Q: The target is a DUF1798 domain-containing protein from Staphylococcus.

Target sequence: MDTMLINDLINELHTIEDRYNIVKNSETNYDFYEVVYPYSQAIDTKLENLIKLKPQIIQLSYMNANKFDLLIKSYKELSVDCHFYRTSKKLFNEKLKAVNYDLNYIYQTIEG

Starting minibinder: SRRAERAREEVRRLLRGWRLSPVARGFVLKTLRRDLRRARGRGDDEVIAAMLDEAEREPDAEARRAFLRVFREVLS

Computed backbone of the complex, before any changes:
């Protein structure tokens, strides 16, 4: 199982967090068609490759189909929500930490 | 027409944003409202009809009702 994809998704969380920090420090409007949608589509494409590994990932001790589906859903939500000032800081950070934890678990378990 | 097909695609993209992000719903509707007002300002009835038809086809009743409310607001 190729861990480069998982590591790429872990690293992309930094971009997501950076976008959120920028929007919280500014009140700049994002264009939906030029910024939000293209980014979310790029993330969806990366996640499609992770979904191909679902049968293998859900065999890991602390993973299952429901947890994996929630991971994918949460990542997609982060890729959109990071663009809005109205996104709750607490809820965004909790979701970011949960996604980061799950991806690192998968990465380290496969490596190990 | 090409304008009408582009307008349909844009409505589909907004509906995807609606489905993916409850937080973004207000922004998605604001974008729809802006696009609809621009089309009305141009008198582009073909684009308006295409946008409406695409929104009416949405199977998610909550999304459909929210989008159609924008049409009623702008076109009243």
């Amino acid at each position: 199982m190729d861990t480069m994809l998982i590591n790429d998704l872990i690293n992309e969380l930094h971009t997501i967090e950076d976008r959120y920090n920028i929007v919280k420090n500014s009140e700049t409007n994002y264009d939906f068609y030029e910024v939000v949608y293209p980014y979310s589509q790029a993330i969806d494409t990366k996640l499609e490759n992770l979904i191909k590994l679902k049968p293998q990932i859900i065999q890991l001790s602390y993973m299952n189909a429901n947890k994996f589906d929630l991971l994918i859903k949460s990542y997609k939500e982060l890729s959109v929500d990071c663009h809005f000032y109205r996104t709750s800081k607490k809820l965004f950070n909790e979701k970011l930490k949960a996604v980061n934890y799950d991806l690192n678990y998968i990465y380290q378990t496969i490596e190990g | 027409s090409r304008r009408a097909e582009r307008a349909r695609e844009e409505v589909r993209r907004l509906l995807r944003g609606w489905r993916l992000s409850p937080v973004a719903r207000g922004f998605v509707l604001k974008t729809l409202r802006r696009d609809l007002r621009r089309a009305r300002g141009r008198g582009d009835d073909e684009v308006i009809a295409a946008m409406l038809d695409e929104a009416e086809r949405e199977p998610d009743a909550e999304a459909r009702r929210a989008f159609l409310r924008v049409f009623r607001e702008v076109l009243s």

A: All structures and effects on binding here are computed predictions, not measurements.

Q: What does the binder replacement D35M do in the first round?

A: It is expected to reduce affinity. In the starting design, D35 on the binder's second helix hydrogen-bonds to target Y33. Methionine lacks the carboxylate that makes this bond, which may matter, but the variant cannot be placed reliably on the target. The start remains the incumbent, the best design so far.

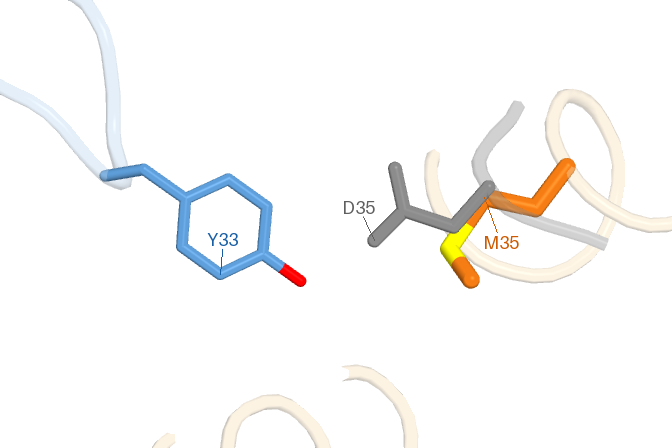
Binder D35M beside target Y33, with the old side chain in gray, the new one in orange and the target in blue. Dashes in these pictures mark polar contacts in a single prediction; a bond that most other predictions lack is treated as absent in the text.

Q: What about R13D/R34Q?

A: Predicted binding is reduced. Binder R13, on the first helix, rests against target Y37, while R34, on the second, forms a salt bridge with target D31. Both positive charges go at once and the resulting complex is uncertain, so neither replacement can be singled out.

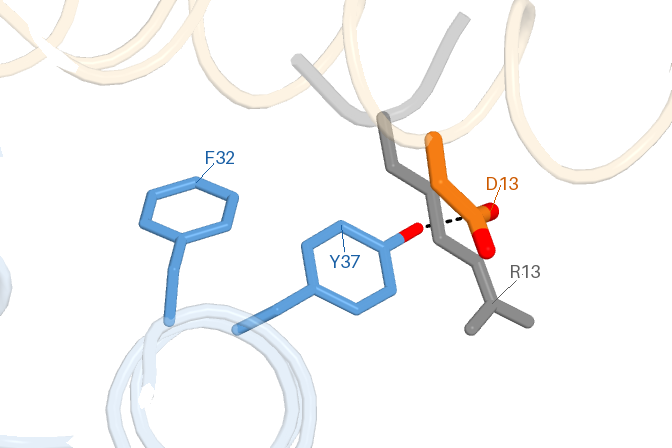
Binder R13D with target F32 and Y37.

Q: And L14V/F27I?

A: This pair is also expected to reduce affinity. Binder L14, on the first helix, touches target F32 and Y33, and F27, on the second, meets target F32 and F84. Smaller, beta-branched side chains might cover these rings less well, though there is no dependable structure to show it.

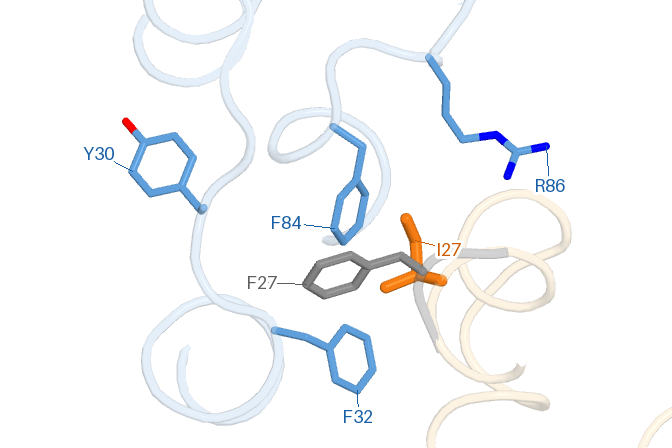
Binder F27I among target Y30, F32, F84 and R86.

Q: How does L14Y fare?

A: Predicted binding is reduced, with no clear docking arrangement. Tyrosine is bulkier and more polar than leucine, and may fit poorly where leucine lies against target F32 and Y33.

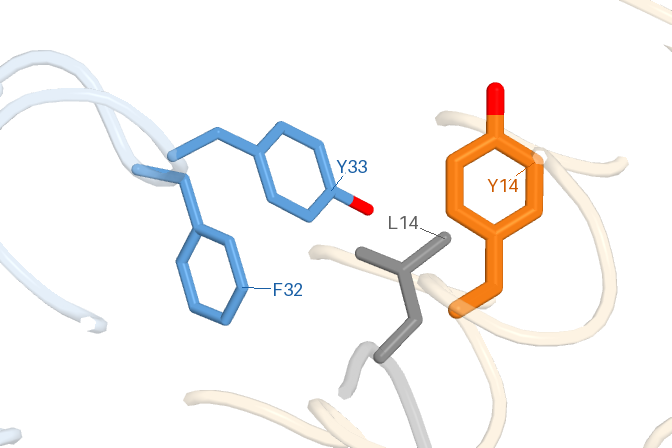
Binder L14Y next to target F32 and Y33.

Q: What happens with R13V?

A: Affinity is expected to fall. Arginine's long side chain can lie along the ring of target Y37, and valine may lack the reach. That is an inference, since the variant's placement is unresolved.

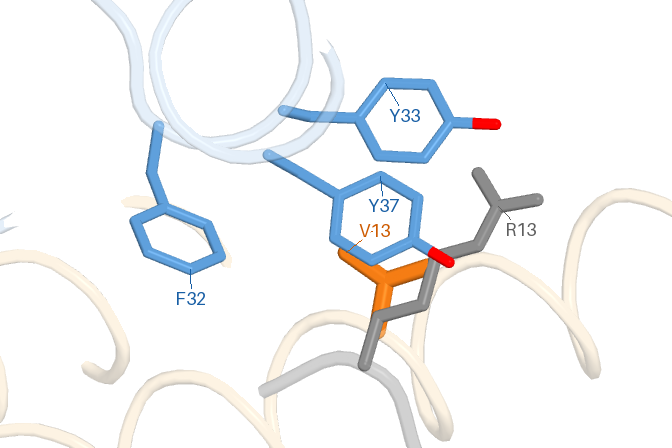
Binder R13V with target F32, Y33 and Y37.

Q: And with R13T/D35R?

A: Predicted binding is reduced, so the start is still the incumbent. The pair removes both the arginine that leans on target Y37 and the aspartate that bonds to target Y33. The modelled complex is too uncertain to say what the new side chains do.

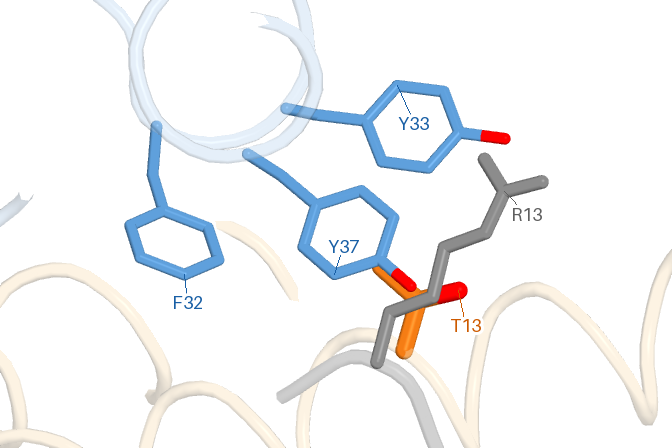
Binder R13T near target F32, Y33 and Y37.

Q: What does the round with G17I/D35L show?

A: It is expected to enhance affinity. Binder G17, on the first helix, only grazes target F32, whereas isoleucine nestles against target F32, Y37 and V80, plausibly filling a hydrophobic gap. L35 trades the hydrogen bond to target Y33 for packing against it.

Elsewhere, binder E10 moves from target Y33 to pack and hydrogen-bond with Y37, and binder R13 reaches target Q41. Binder L14 and V23 lose contact with target Y33 and T87, respectively. The credit cannot be divided, and both replacements carry forward in the new incumbent.

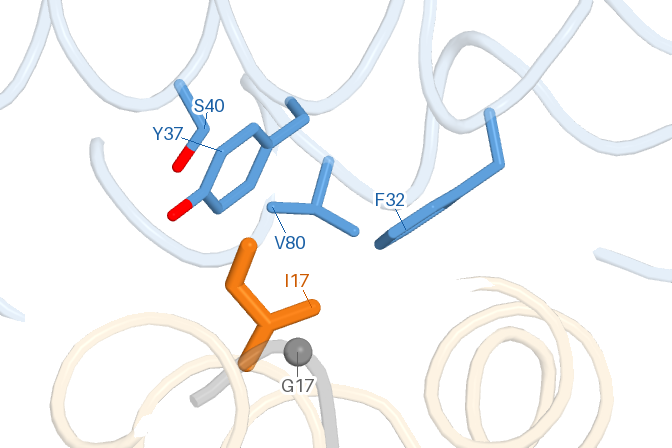
Binder G17I among target F32, Y37, S40 and V80.

Q: What does F27I do alone on this incumbent?

A: Predicted binding is essentially unchanged, and the replacement is not kept. Isoleucine touches target F32 and F84 as phenylalanine does, suggesting that a ring is dispensable here.

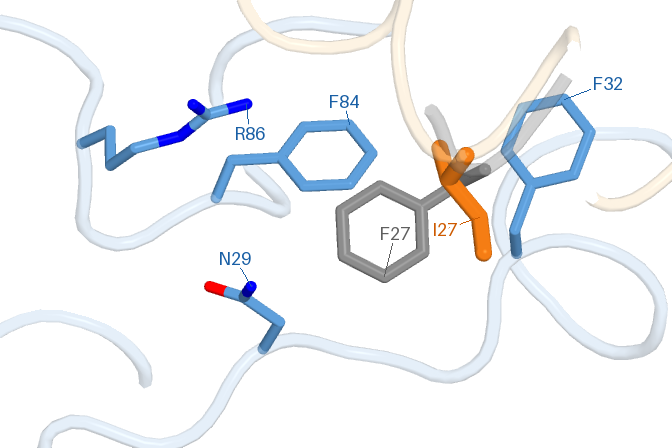
Binder F27I with target N29, F32, F84 and R86.

Q: How about E10M?

A: Expected affinity stays about the same. Binder E10, on the first helix, packs and hydrogen-bonds with target Y37, while methionine hardly reaches it. Those contacts seem to add little on balance, and the incumbent stands.

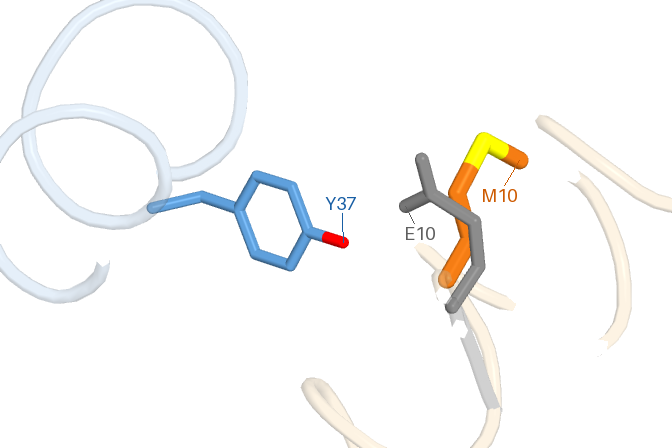
Binder E10M beside target Y37.

Q: What comes of A24W/R34L?

A: Predicted binding is greatly reduced. On the binder's second helix, A24 sits against target F84 and R34 now rests on target Y33. The tryptophan meets target F32 instead, and the leucine finds no lasting partner.

The whole binder shifts. Its R13 gains target S40 and a salt bridge to D44, and its S21 swaps packing with target V80 for F84, while its E10 and L20 lose their packing with target Y37 and K76. Tryptophan may be too large for alanine's space, but its effect is not isolated.

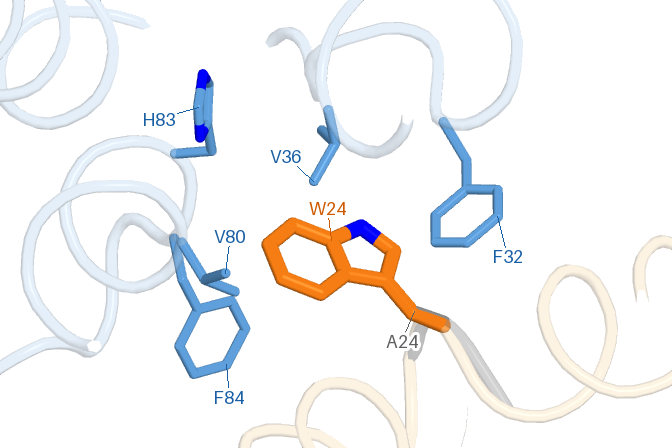
Binder A24W with target F32, V36, V80, H83 and F84, the old binder superimposed on the new pose.

Q: And F27M?

A: It makes no appreciable difference to predicted binding, so the incumbent stays. Methionine keeps the contact with target F32 and gives up F84, apparently at little cost.

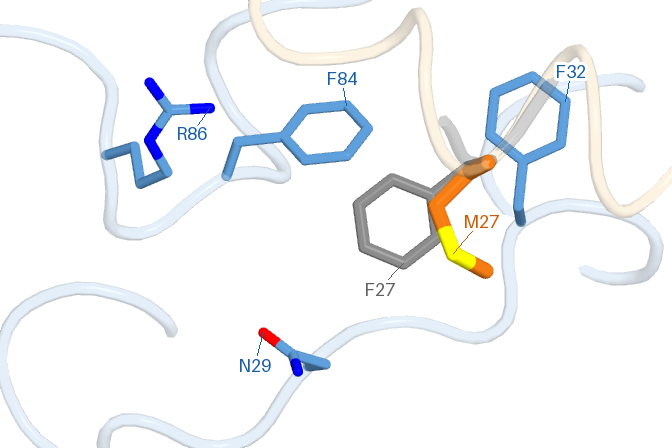
Binder F27M near target N29, F32, F84 and R86.

Q: What about E10Y/L20E?

A: The pair is expected to reduce affinity sharply, and no trustworthy complex emerges. In the incumbent, E10 bonds to target Y37, and L20, at the end of the first helix, lies against target K76 and E77. A glutamate there might be repelled by target E77 and D44, although the bulky tyrosine could also contribute.

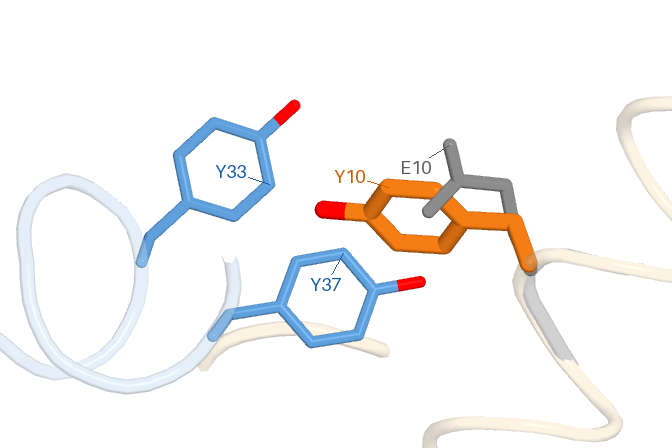
Binder E10Y with target Y33 and Y37, the variant superimposed on the earlier design's pose.

Q: How does V28A/L35I do?

A: Predicted binding drops steeply. Binder V28, on the second helix, touches target F32, and L35 touches target Y33. Trimming one side chain and moving the other's branch point may loosen the fit around these rings, but the new contacts cannot be established.

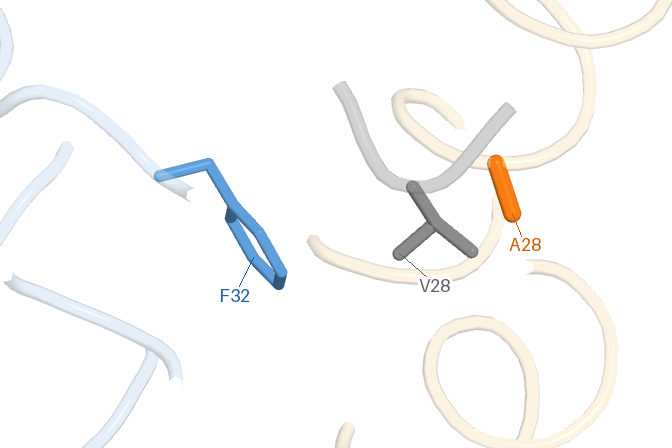
Binder V28A beside target F32.

Q: And L35F by itself?

A: A large reduction in affinity is expected, and the binder has no well-defined position. Leucine packs against target Y33, and a larger, rigid ring may not fit there. Being hydrophobic does not appear to be enough.

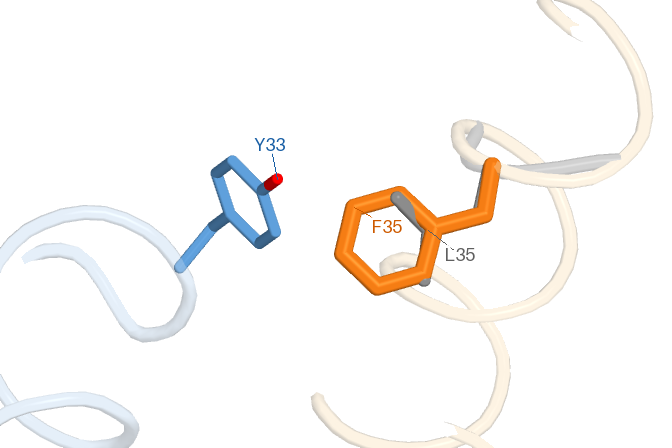
Binder L35F with target Y33, the variant overlaid on the earlier design's pose.

Q: What does F27E do?

A: Predicted binding is greatly improved, and F27E joins the incumbent. Glutamate lies against the same target residues as phenylalanine, F32 and F84, so the contacts do not explain the gain. Target R86 is nearby and might favor a negative charge, but no salt bridge is predicted.

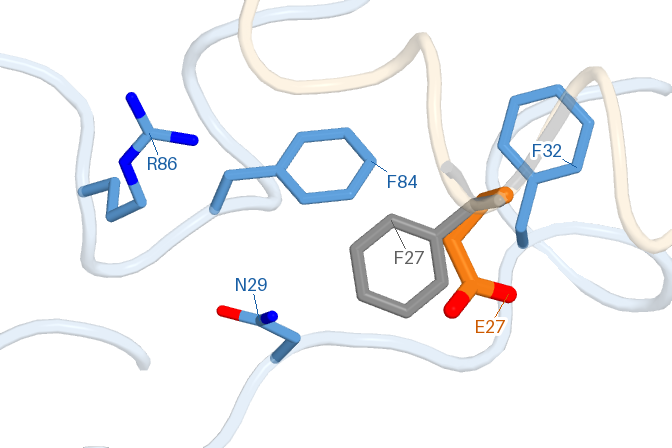
Binder F27E among target N29, F32, F84 and R86.

Q: How does R13F/L35A compare with that?

A: It is expected to reduce affinity and is not kept. Phenylalanine retains arginine's contacts with target Y37 and Q41 and adds S40. Binder L35 by now only brushes target Y33, and alanine makes no consistent contact. Target Y37 also loses its hydrogen bond from binder E10 and its packing with binder I17. Either replacement could be responsible.

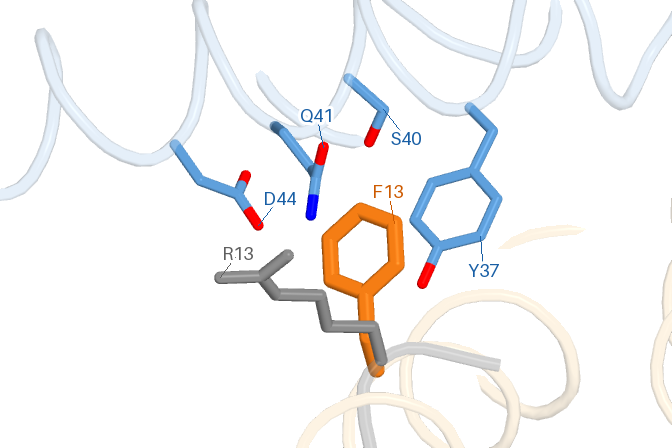
Binder R13F with target Y37, S40, Q41 and D44.

Q: And R13Y/L20R?

A: Predicted binding is improved, and both enter the incumbent. Where R13 touches target Y37 and Q41, tyrosine also covers S40 and D44, hydrogen-bonding to those two side chains and to the backbone of S40 and Q41. Binder R20 keeps leucine's packing with target K76 and E77 and adds a hydrogen bond to S40 and a salt bridge to D44, though it comes close to the positive K76.

Binder E10 leaves target Y37 to bond with Y33, which binder R34 no longer packs against. The new polar network plausibly explains the gain, but neither replacement is tested alone.

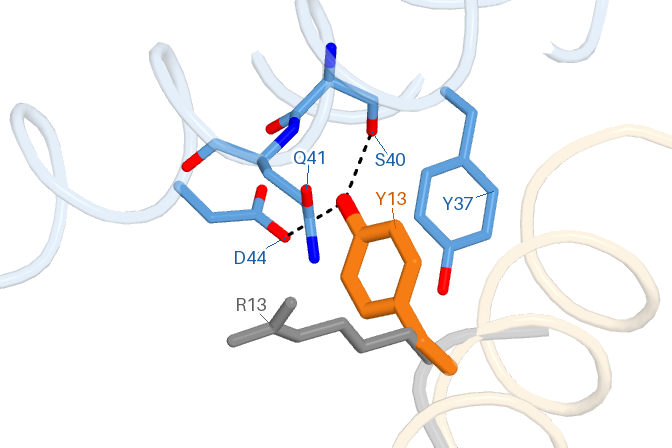
Binder R13Y with target Y37, S40, Q41 and D44.

Q: Which design ranks highest overall?

A: The one carrying R13Y/G17I/L20R/F27E/D35L, whose predicted binding is greatly improved over the start and whose interface is modelled with confidence.

Its sequence: SRRAERAREEVRYLLRIWRRSPVARGEVLKTLRRLLRRARGRGDDEVIAAMLDEAEREPDAEARRAFLRVFREVLS

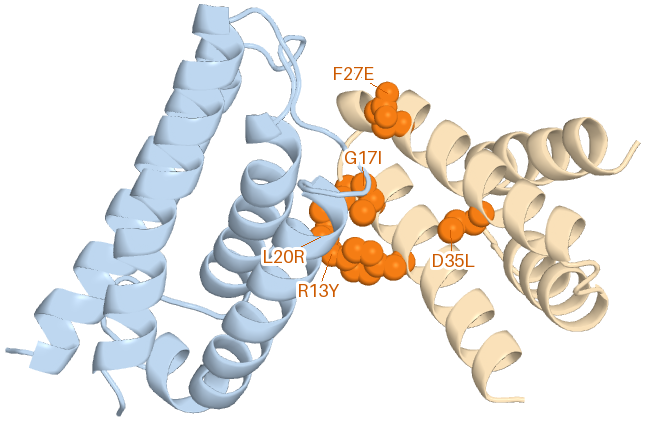
The whole final complex, with the target in pale blue, the binder in pale orange and side chains that differ from the start as orange spheres.

Q: So what does this target want from a binder?

A: The predictions favor close-fitting nonpolar side chains over the target's F32, Y33, Y37, V80 and F84. Binder L14, I17, V23, A24 and V28 supply these, helped by T31. Around them, polar partners are favored: binder Y13 and R20, as a pair, for target S40 and D44, and the binder's loop residue S21 for target D81. At binder position 27, glutamate ranks well above the hydrophobic options tried, while position 10 tolerates methionine.

The predictions argue against valine at binder position 13, tyrosine at 14, and methionine or phenylalanine at 35. Glutamate at 20, tryptophan at 24 and alanine at 28 also look unfavorable, though each is seen only alongside another replacement.